The target was a lipocalin/cytosolic fatty-acid binding domain-containing protein from Siluroidei.

Target sequence: MEVFFGTWKLVKKVNFDEYLIAMGILHDLNNDTIKPTDTFHRDGEHIVLTIKNSHFTRDVRFKLNEEFFEDTKDGRLCHSVISLKGGQLVQVQKWDGKQTTIVRDIKGRSMIMTLKFNDVQGMRIYEKV

Starting nanobody (VHH), numbered sequentially along the chain: EVQLVESGGGLVQPGGSLTLSCAASGFTFSTYAMAWYRQAPGKKRELVAGINTGGRHNYMDSVKGRFTISRDNAKNSVYLQMNSLRAEDTAVYYCAAYLTTYPNSVKGRYYWGQGTLVTVSS

The two are predicted to dock like this:
Amino acid sequence: MEVFFGTWKLVKKVNFDEYLIAMGILHDLNNDTIKPTDTFHRDGEHIVLTIKNSHFTRDVRFKLNEEFFEDTKDGRLCHSVISLKGGQLVQVQKWDGKQTTIVRDIKGRSMIMTLKFNDVQGMRIYEKV
Amino acid sequence: EVQLVESGGGLVQPGGSLTLSCAASGFTFSTYAMAWYRQAPGKKRELVAGINTGGRHNYMDSVKGRFTISRDNAKNSVYLQMNSLRAEDTAVYYCAAYLTTYPNSVKGRYYWGQGTLVTVSS
């Protein structure tokens, strides 16, 4: 888990709009004139993922392998779990009988986020700040 | 001055029902997500049910179909309807409020109530 701690800046997206469309998520969530930063840090026994752009901050507070409710910016309230598997951070979100999987993997100074819903896969590439 | 006050706990037989209420004051209730947690003696506190600002809700698997969370923004209150109660539902139930999406000029906020005891016993 320690390799994920710190601040990561989004530098590239691949097929991400298609992923959102497949999930039924519409455009007002994709005002991308401002690239966000993602920060992992500890807060007591919890890990906090803080996602920040120039206007808003969103916190995702969790413990590894423990289920939690995740309020997403796109309006979903997910039943979520985040696990560490083979050095990869695997996040599963479930809502309304649907499921998406988000895998974060560290490759050098980059964090590769892969997002999968049904047959659709998107990517977000971050670099350490 | 922020307060979350739970009520409605008590002693109930297995198969019975209770309604928990949580009255909130000291913050803008409609902008917070709300949740119920519970803690049995000697156990970790666990998330039972949640409801976001848009009224979307979710539940832990063991209470799905038995418990219903709801909110009333006009009354600054969140509720947990508990049906078909079992001995394993015995716990102190806590109301929680979360501000997890917020403008950069503000801080994230998490508030907890004092808890209300639910005892399910024959």

None of these binders was made or assayed; all structures and binding outcomes are predictions.

## Variant 1: position 52

Swapping N to I at position 52, in CDR2, reduced predicted binding. The asparagine had rested against target D71 and hydrogen-bonded to it, whereas the variant could not be placed reliably on the target. Isoleucine offers a carboxylate no hydrogen-bond donor, which may explain the loss. The starting sequence remained the working design.

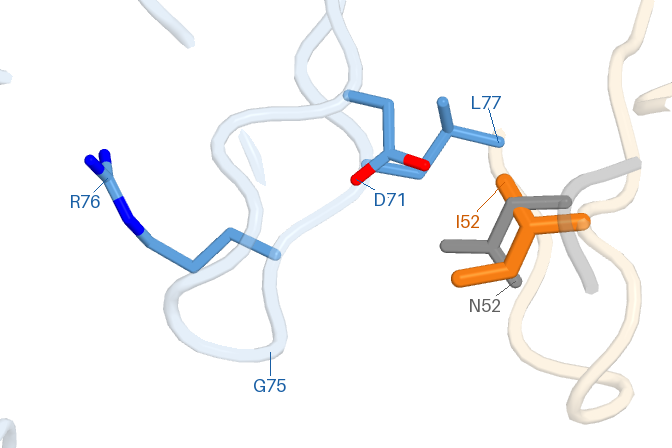
N to I at position 52, with the old side chain gray, the new one orange, and target D71, G75, R76 and L77 blue. Throughout, dashed lines are the polar contacts of just the one model drawn; the discussion ignores those that don't recur across predictions.

## Variant 2: position 102

The variant with Y to N at position 102, in CDR3, underperformed in silico and was dropped. Binder Y102 had paired backbone to backbone with target T57, lain across T57 and D59, and hydrogen-bonded to D59. Asparagine gave no dependable binding mode, perhaps because it was too small to cover that strand as the ring had.

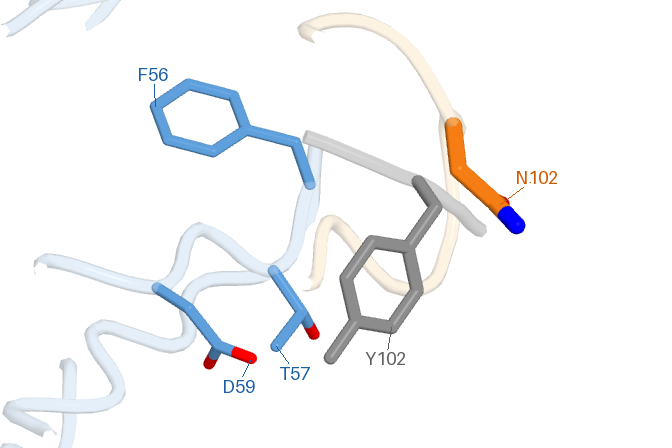
Y to N at position 102, beside target F56, T57 and D59.

## Variant 3: position 110

Predicted binding was unchanged by Y to Q at position 110, in CDR3. The tyrosine had leaned on target R61, while glutamine found no lasting partner, suggesting that this packing contributed little. The swap was not kept.

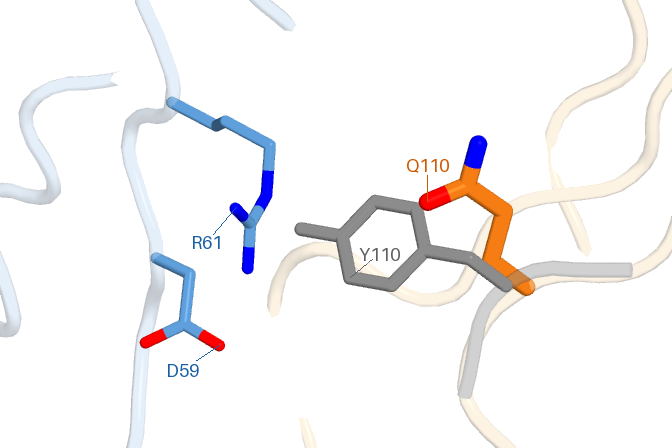
Y to Q at position 110, near target D59 and R61.

## Variant 4: position 52

N to H at position 52 was expected to reduce affinity and was set aside. In place of the arrangement with asparagine bonded to target D71, no trustworthy complex emerged. Histidine can donate a hydrogen bond, so polarity alone seemed insufficient; the size and geometry of the amide probably mattered too.

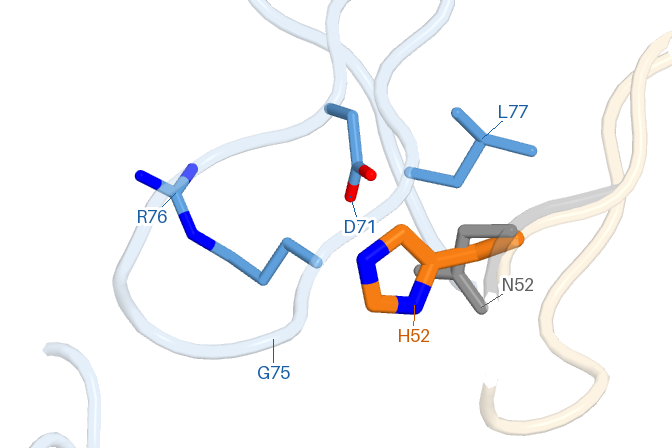
N to H at position 52, laid onto the earlier design's pose, with target D71, G75, R76 and L77.

## Variant 5: position 101

With T to Y at position 101, in CDR3, predicted binding improved. Threonine had only grazed target T57 and R58, but tyrosine packed against target F56, R58 and K73. The larger ring plausibly filled a surface formed by an aromatic neighbor and the long hydrocarbon stems of the basic residues. This variant became the working design.

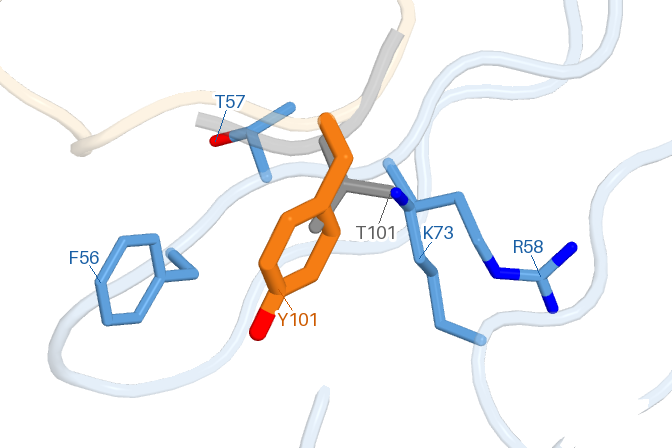
T to Y at position 101, among target F56, T57, R58 and K73.

## Variant 6: position 104

N to P at position 104, in CDR3, sharply reduced predicted binding. The asparagine had nestled against target K52, H55 and F56, hydrogen-bonding to the backbone from N53 through T57 and to the T57 side chain. The proline variant had no reliable placement. Proline lacks both a side-chain amide and a backbone NH, so it probably could not sustain this network. Binder N104 stayed.

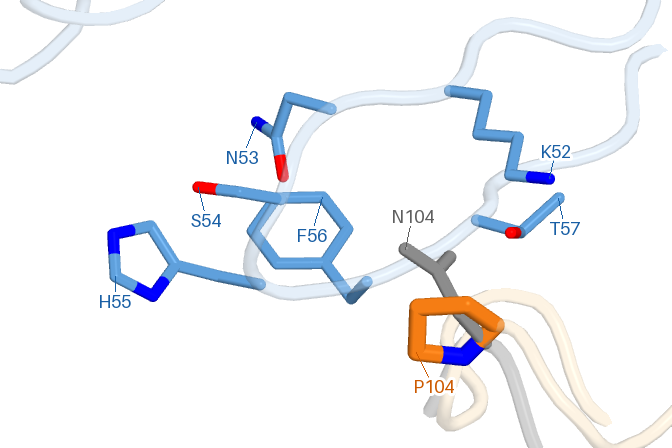
N to P at position 104, against target K52 through T57.

## Variant 7: position 103

The variant carrying P to L at position 103, in CDR3, underperformed badly in silico and was discarded. Proline had sat against target F56; with leucine, the binding mode was uncertain. The proline ring may have both fitted that surface and held the loop in shape between binder Y102 and N104.

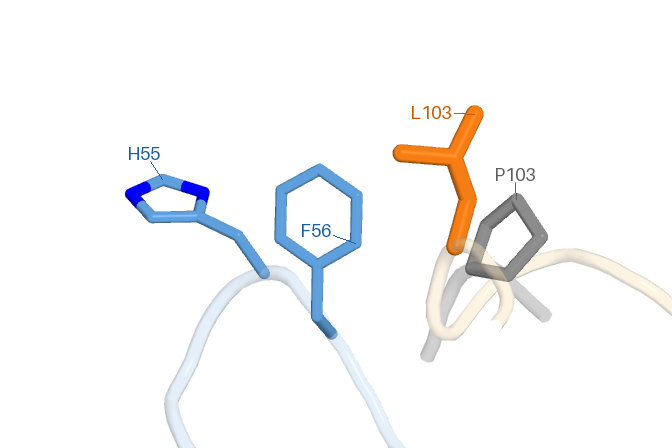
P to L at position 103, next to target H55 and F56.

## Variant 8: position 57

Swapping H to W at position 57, in CDR2, left predicted binding about the same. Both residues merely brushed target L77, so the larger ring apparently found nothing more to cover. The working design kept histidine.

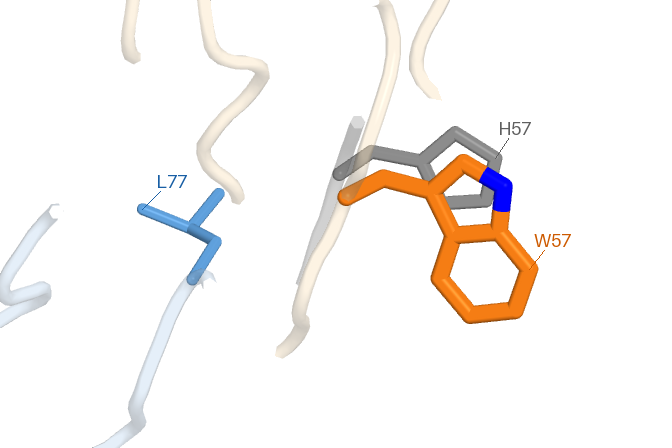
H to W at position 57, with target L77.

## Variant 9: position 104

N to M at position 104 was expected to reduce affinity greatly and was rejected. Asparagine's hydrogen bonds along target N53 to T57 gave way to a complex that could not be modelled with confidence. Methionine retains the backbone NH that proline lacks, so the two swaps together pointed to the compact side-chain amide as the likely requirement.

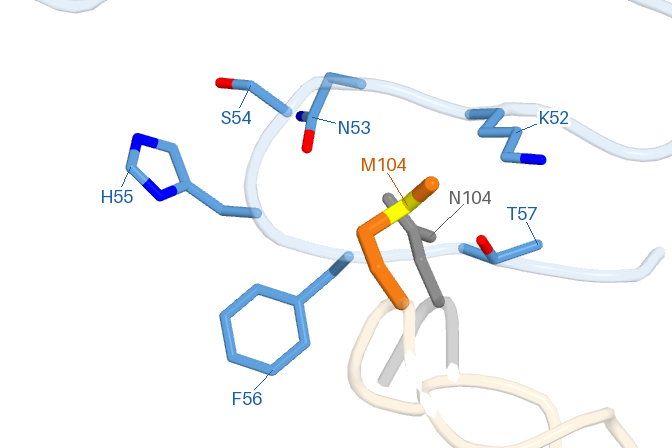
N to M at position 104, alongside target K52 through T57.

## Variant 10: position 56

The variant with R to Y at position 56, in CDR2, performed on a par with the working design in silico. Arginine had touched target G75 and hydrogen-bonded to its backbone; tyrosine preserved only the packing. That hydrogen bond appeared dispensable here, but the swap was not adopted.

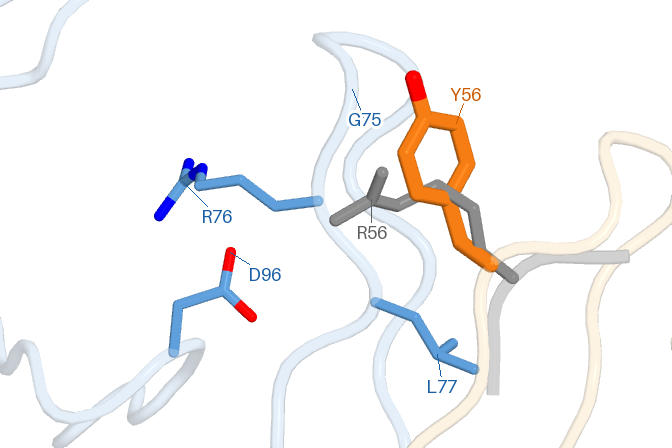
R to Y at position 56, near target G75, R76, L77 and D96.

## Variant 11: position 57

H to T at position 57 made no appreciable difference to predicted binding and was not retained. Threonine skimmed target L77, just as histidine and tryptophan had. Tolerance of such different sizes suggested a position on the rim of the interface.

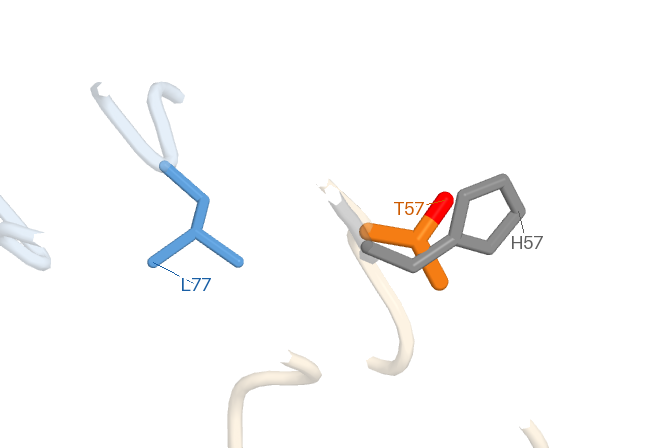
H to T at position 57, beside target L77.

## Variant 12: position 50

Predicted binding fell steeply with G to E at position 50, in CDR2. Glycine had made only glancing contact with target F69 and L77, and the glutamate variant found no convincing fit. A long, charged side chain probably had neither room nor a partner beside these hydrophobic residues. Light contact thus need not mean that a position is free to vary. Glycine was kept.

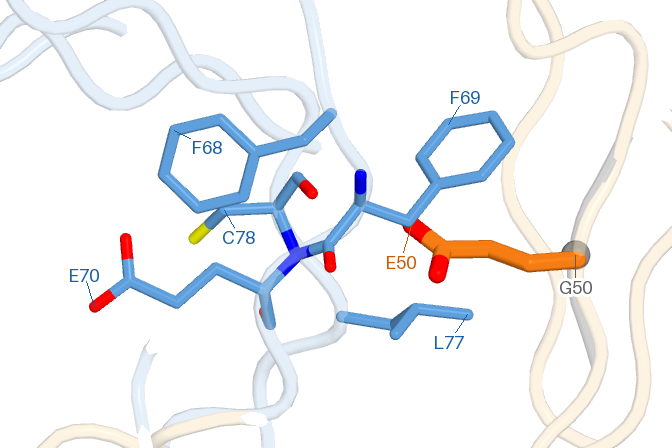
G to E at position 50, laid onto the earlier design's pose, with target F68, F69, E70, L77 and C78.

## Variant 13: position 59

Y to V at position 59, in CDR2, was expected to leave affinity unchanged. Tyrosine had lightly touched target F69 and H79. Valine kept only the faint F69 contact, while binder M60 came to rest on F69. The changes seemed either minor or mutually offsetting, and the swap was not carried forward.

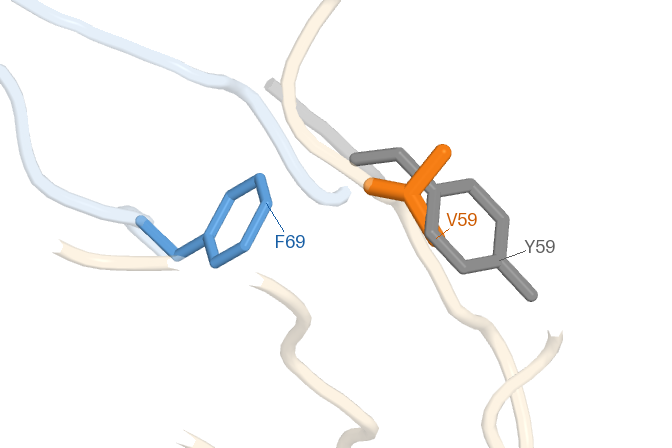
Y to V at position 59, with target F69.

## Variant 14: position 52

N to I at position 52, this time in the design carrying Y101, greatly reduced predicted binding. Asparagine had again been bonded to target D71, and isoleucine again yielded no credible complex. The added CDR3 packing evidently could not compensate, and binder N52 remained.

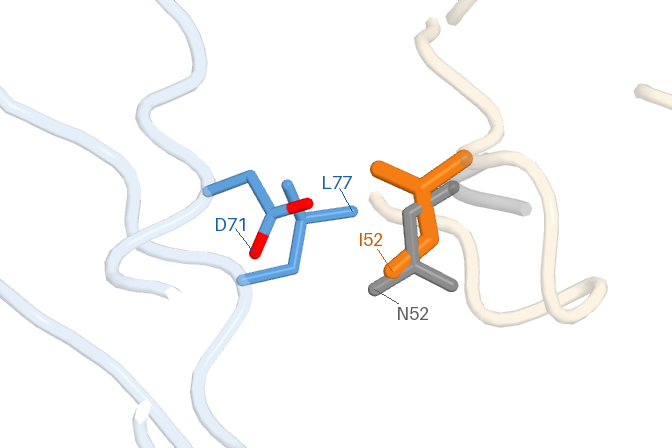
N to I at position 52, near target D71 and L77.

## Variant 15: position 33

The variant with A to T at position 33, in CDR1, outperformed the working design in silico and replaced it. Alanine had made no consistent contact, whereas threonine hydrogen-bonded to target D71. Binder L47 also gained packing against target E67. A small hydroxyl donor likely suited the carboxylate already engaged by binder N52, though the framework contact may have contributed.

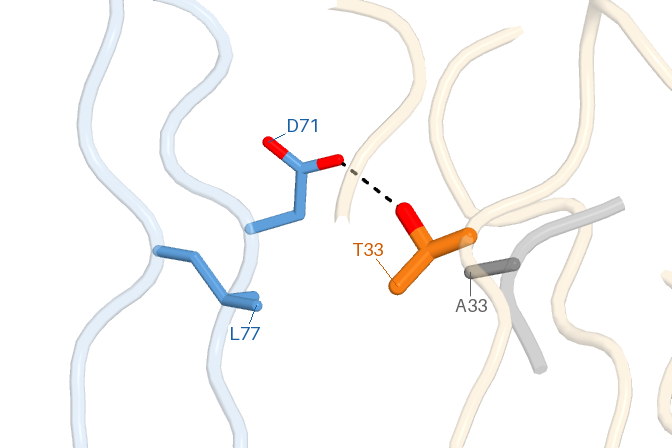
A to T at position 33, with target D71 and L77.

## Variant 16: position 53

T to G at position 53, in CDR2, was expected to enhance affinity and entered the working design. Threonine had scarcely reached target D71, and glycine had no stable contact. Elsewhere, binder M60 took over from binder L47 in packing against target E67. These contacts did not clearly explain the gain; glycine may have let the loop settle more comfortably.

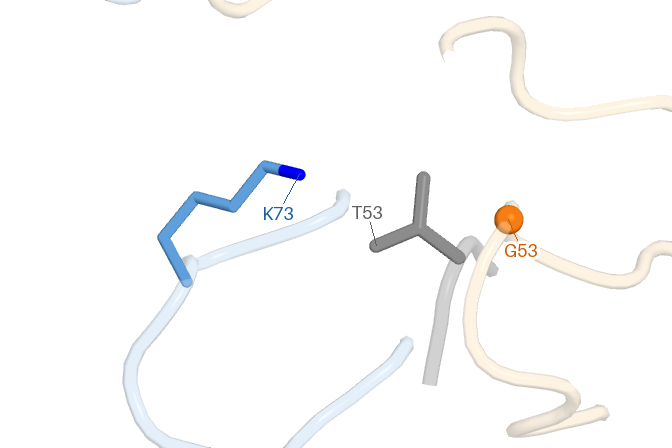
T to G at position 53, with target K73.

## Variant 17: position 103

P to L at position 103, now alongside binder T33, G53 and Y101, reduced predicted binding. Leucine lay against target F56, as proline had. Binder N52 gained a hydrogen bond to the target G75 backbone and packing against L77, and binder M60 met target F69, while binder R56 lost its hydrogen bond to G75. Since the F56 contact survived, proline's advantage in both backgrounds may have lain in its rigidity. The swap was dropped.

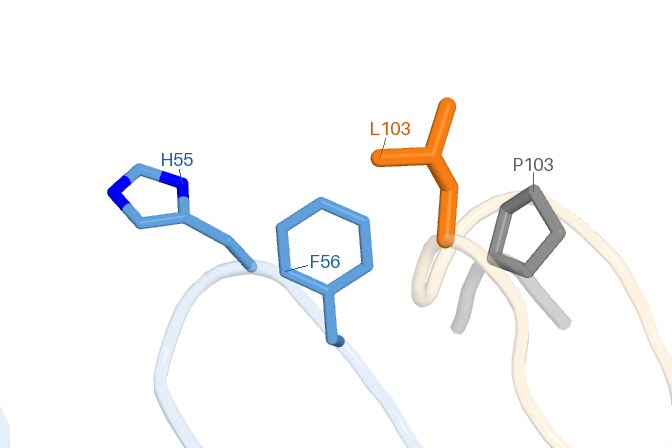
P to L at position 103, beside target H55 and F56.

## Variant 18: position 110

With Y to E at position 110, predicted binding was unchanged. Glutamate replaced tyrosine's packing against target R61 with a salt bridge. Tyrosine, glutamine and glutamate had all fared alike, so this site probably added little, even with complementary charge. Tyrosine stayed.

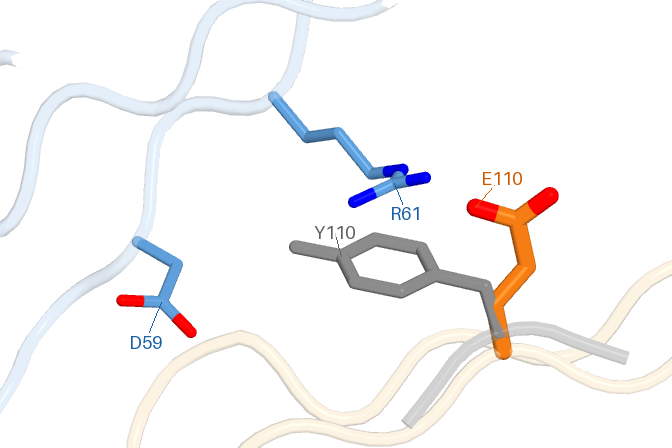
Y to E at position 110, near target D59 and R61.

## The final design

The best design combined A to T at position 33, T to G at position 53 and T to Y at position 101. It far outperformed the start in silico, and its interface was predicted with moderate confidence.

Final sequence: EVQLVESGGGLVQPGGSLTLSCAASGFTFSTYTMAWYRQAPGKKRELVAGINGGGRHNYMDSVKGRFTISRDNAKNSVYLQMNSLRAEDTAVYYCAAYLTYYPNSVKGRYYWGQGTLVTVSS

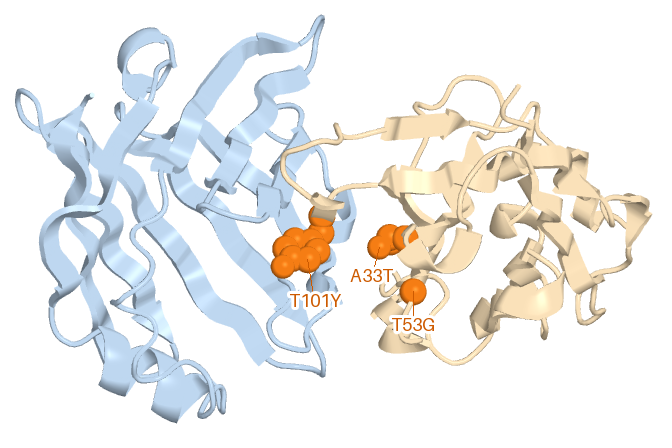
The final complex, with the target pale blue, the binder pale orange, and side chains that differ from the start as orange spheres.

## What the predictions favored

The predictions favored a CDR3 running along the target strand from F56 to D59, held by backbone hydrogen bonds from binder T100 and Y102. The preferred side chains were tyrosine at 101 to cover target F56, R58 and K73, tyrosine at 102 over target T57 and D59, proline at 103 against target F56, and asparagine at 104 to bond with the backbone of the adjoining target loop.

Around target D71, they favored asparagine at binder position 52, glycine at 53 and threonine at 33, although the threonine's hydrogen bond was not among the final design's main contacts. Binder L47 and N58 covered target F69, and binder M60 lay against target E67 and H79, but these positions were never varied.

The swaps to avoid, by prediction, were a hydrophobic or bulkier residue at binder position 52, a small amide at 102, leucine at 103, loss of the amide at 104, and a long acidic side chain in place of G50. Binder positions 56, 57, 59 and 110 tolerated the swaps tried, with no predicted gain in binding.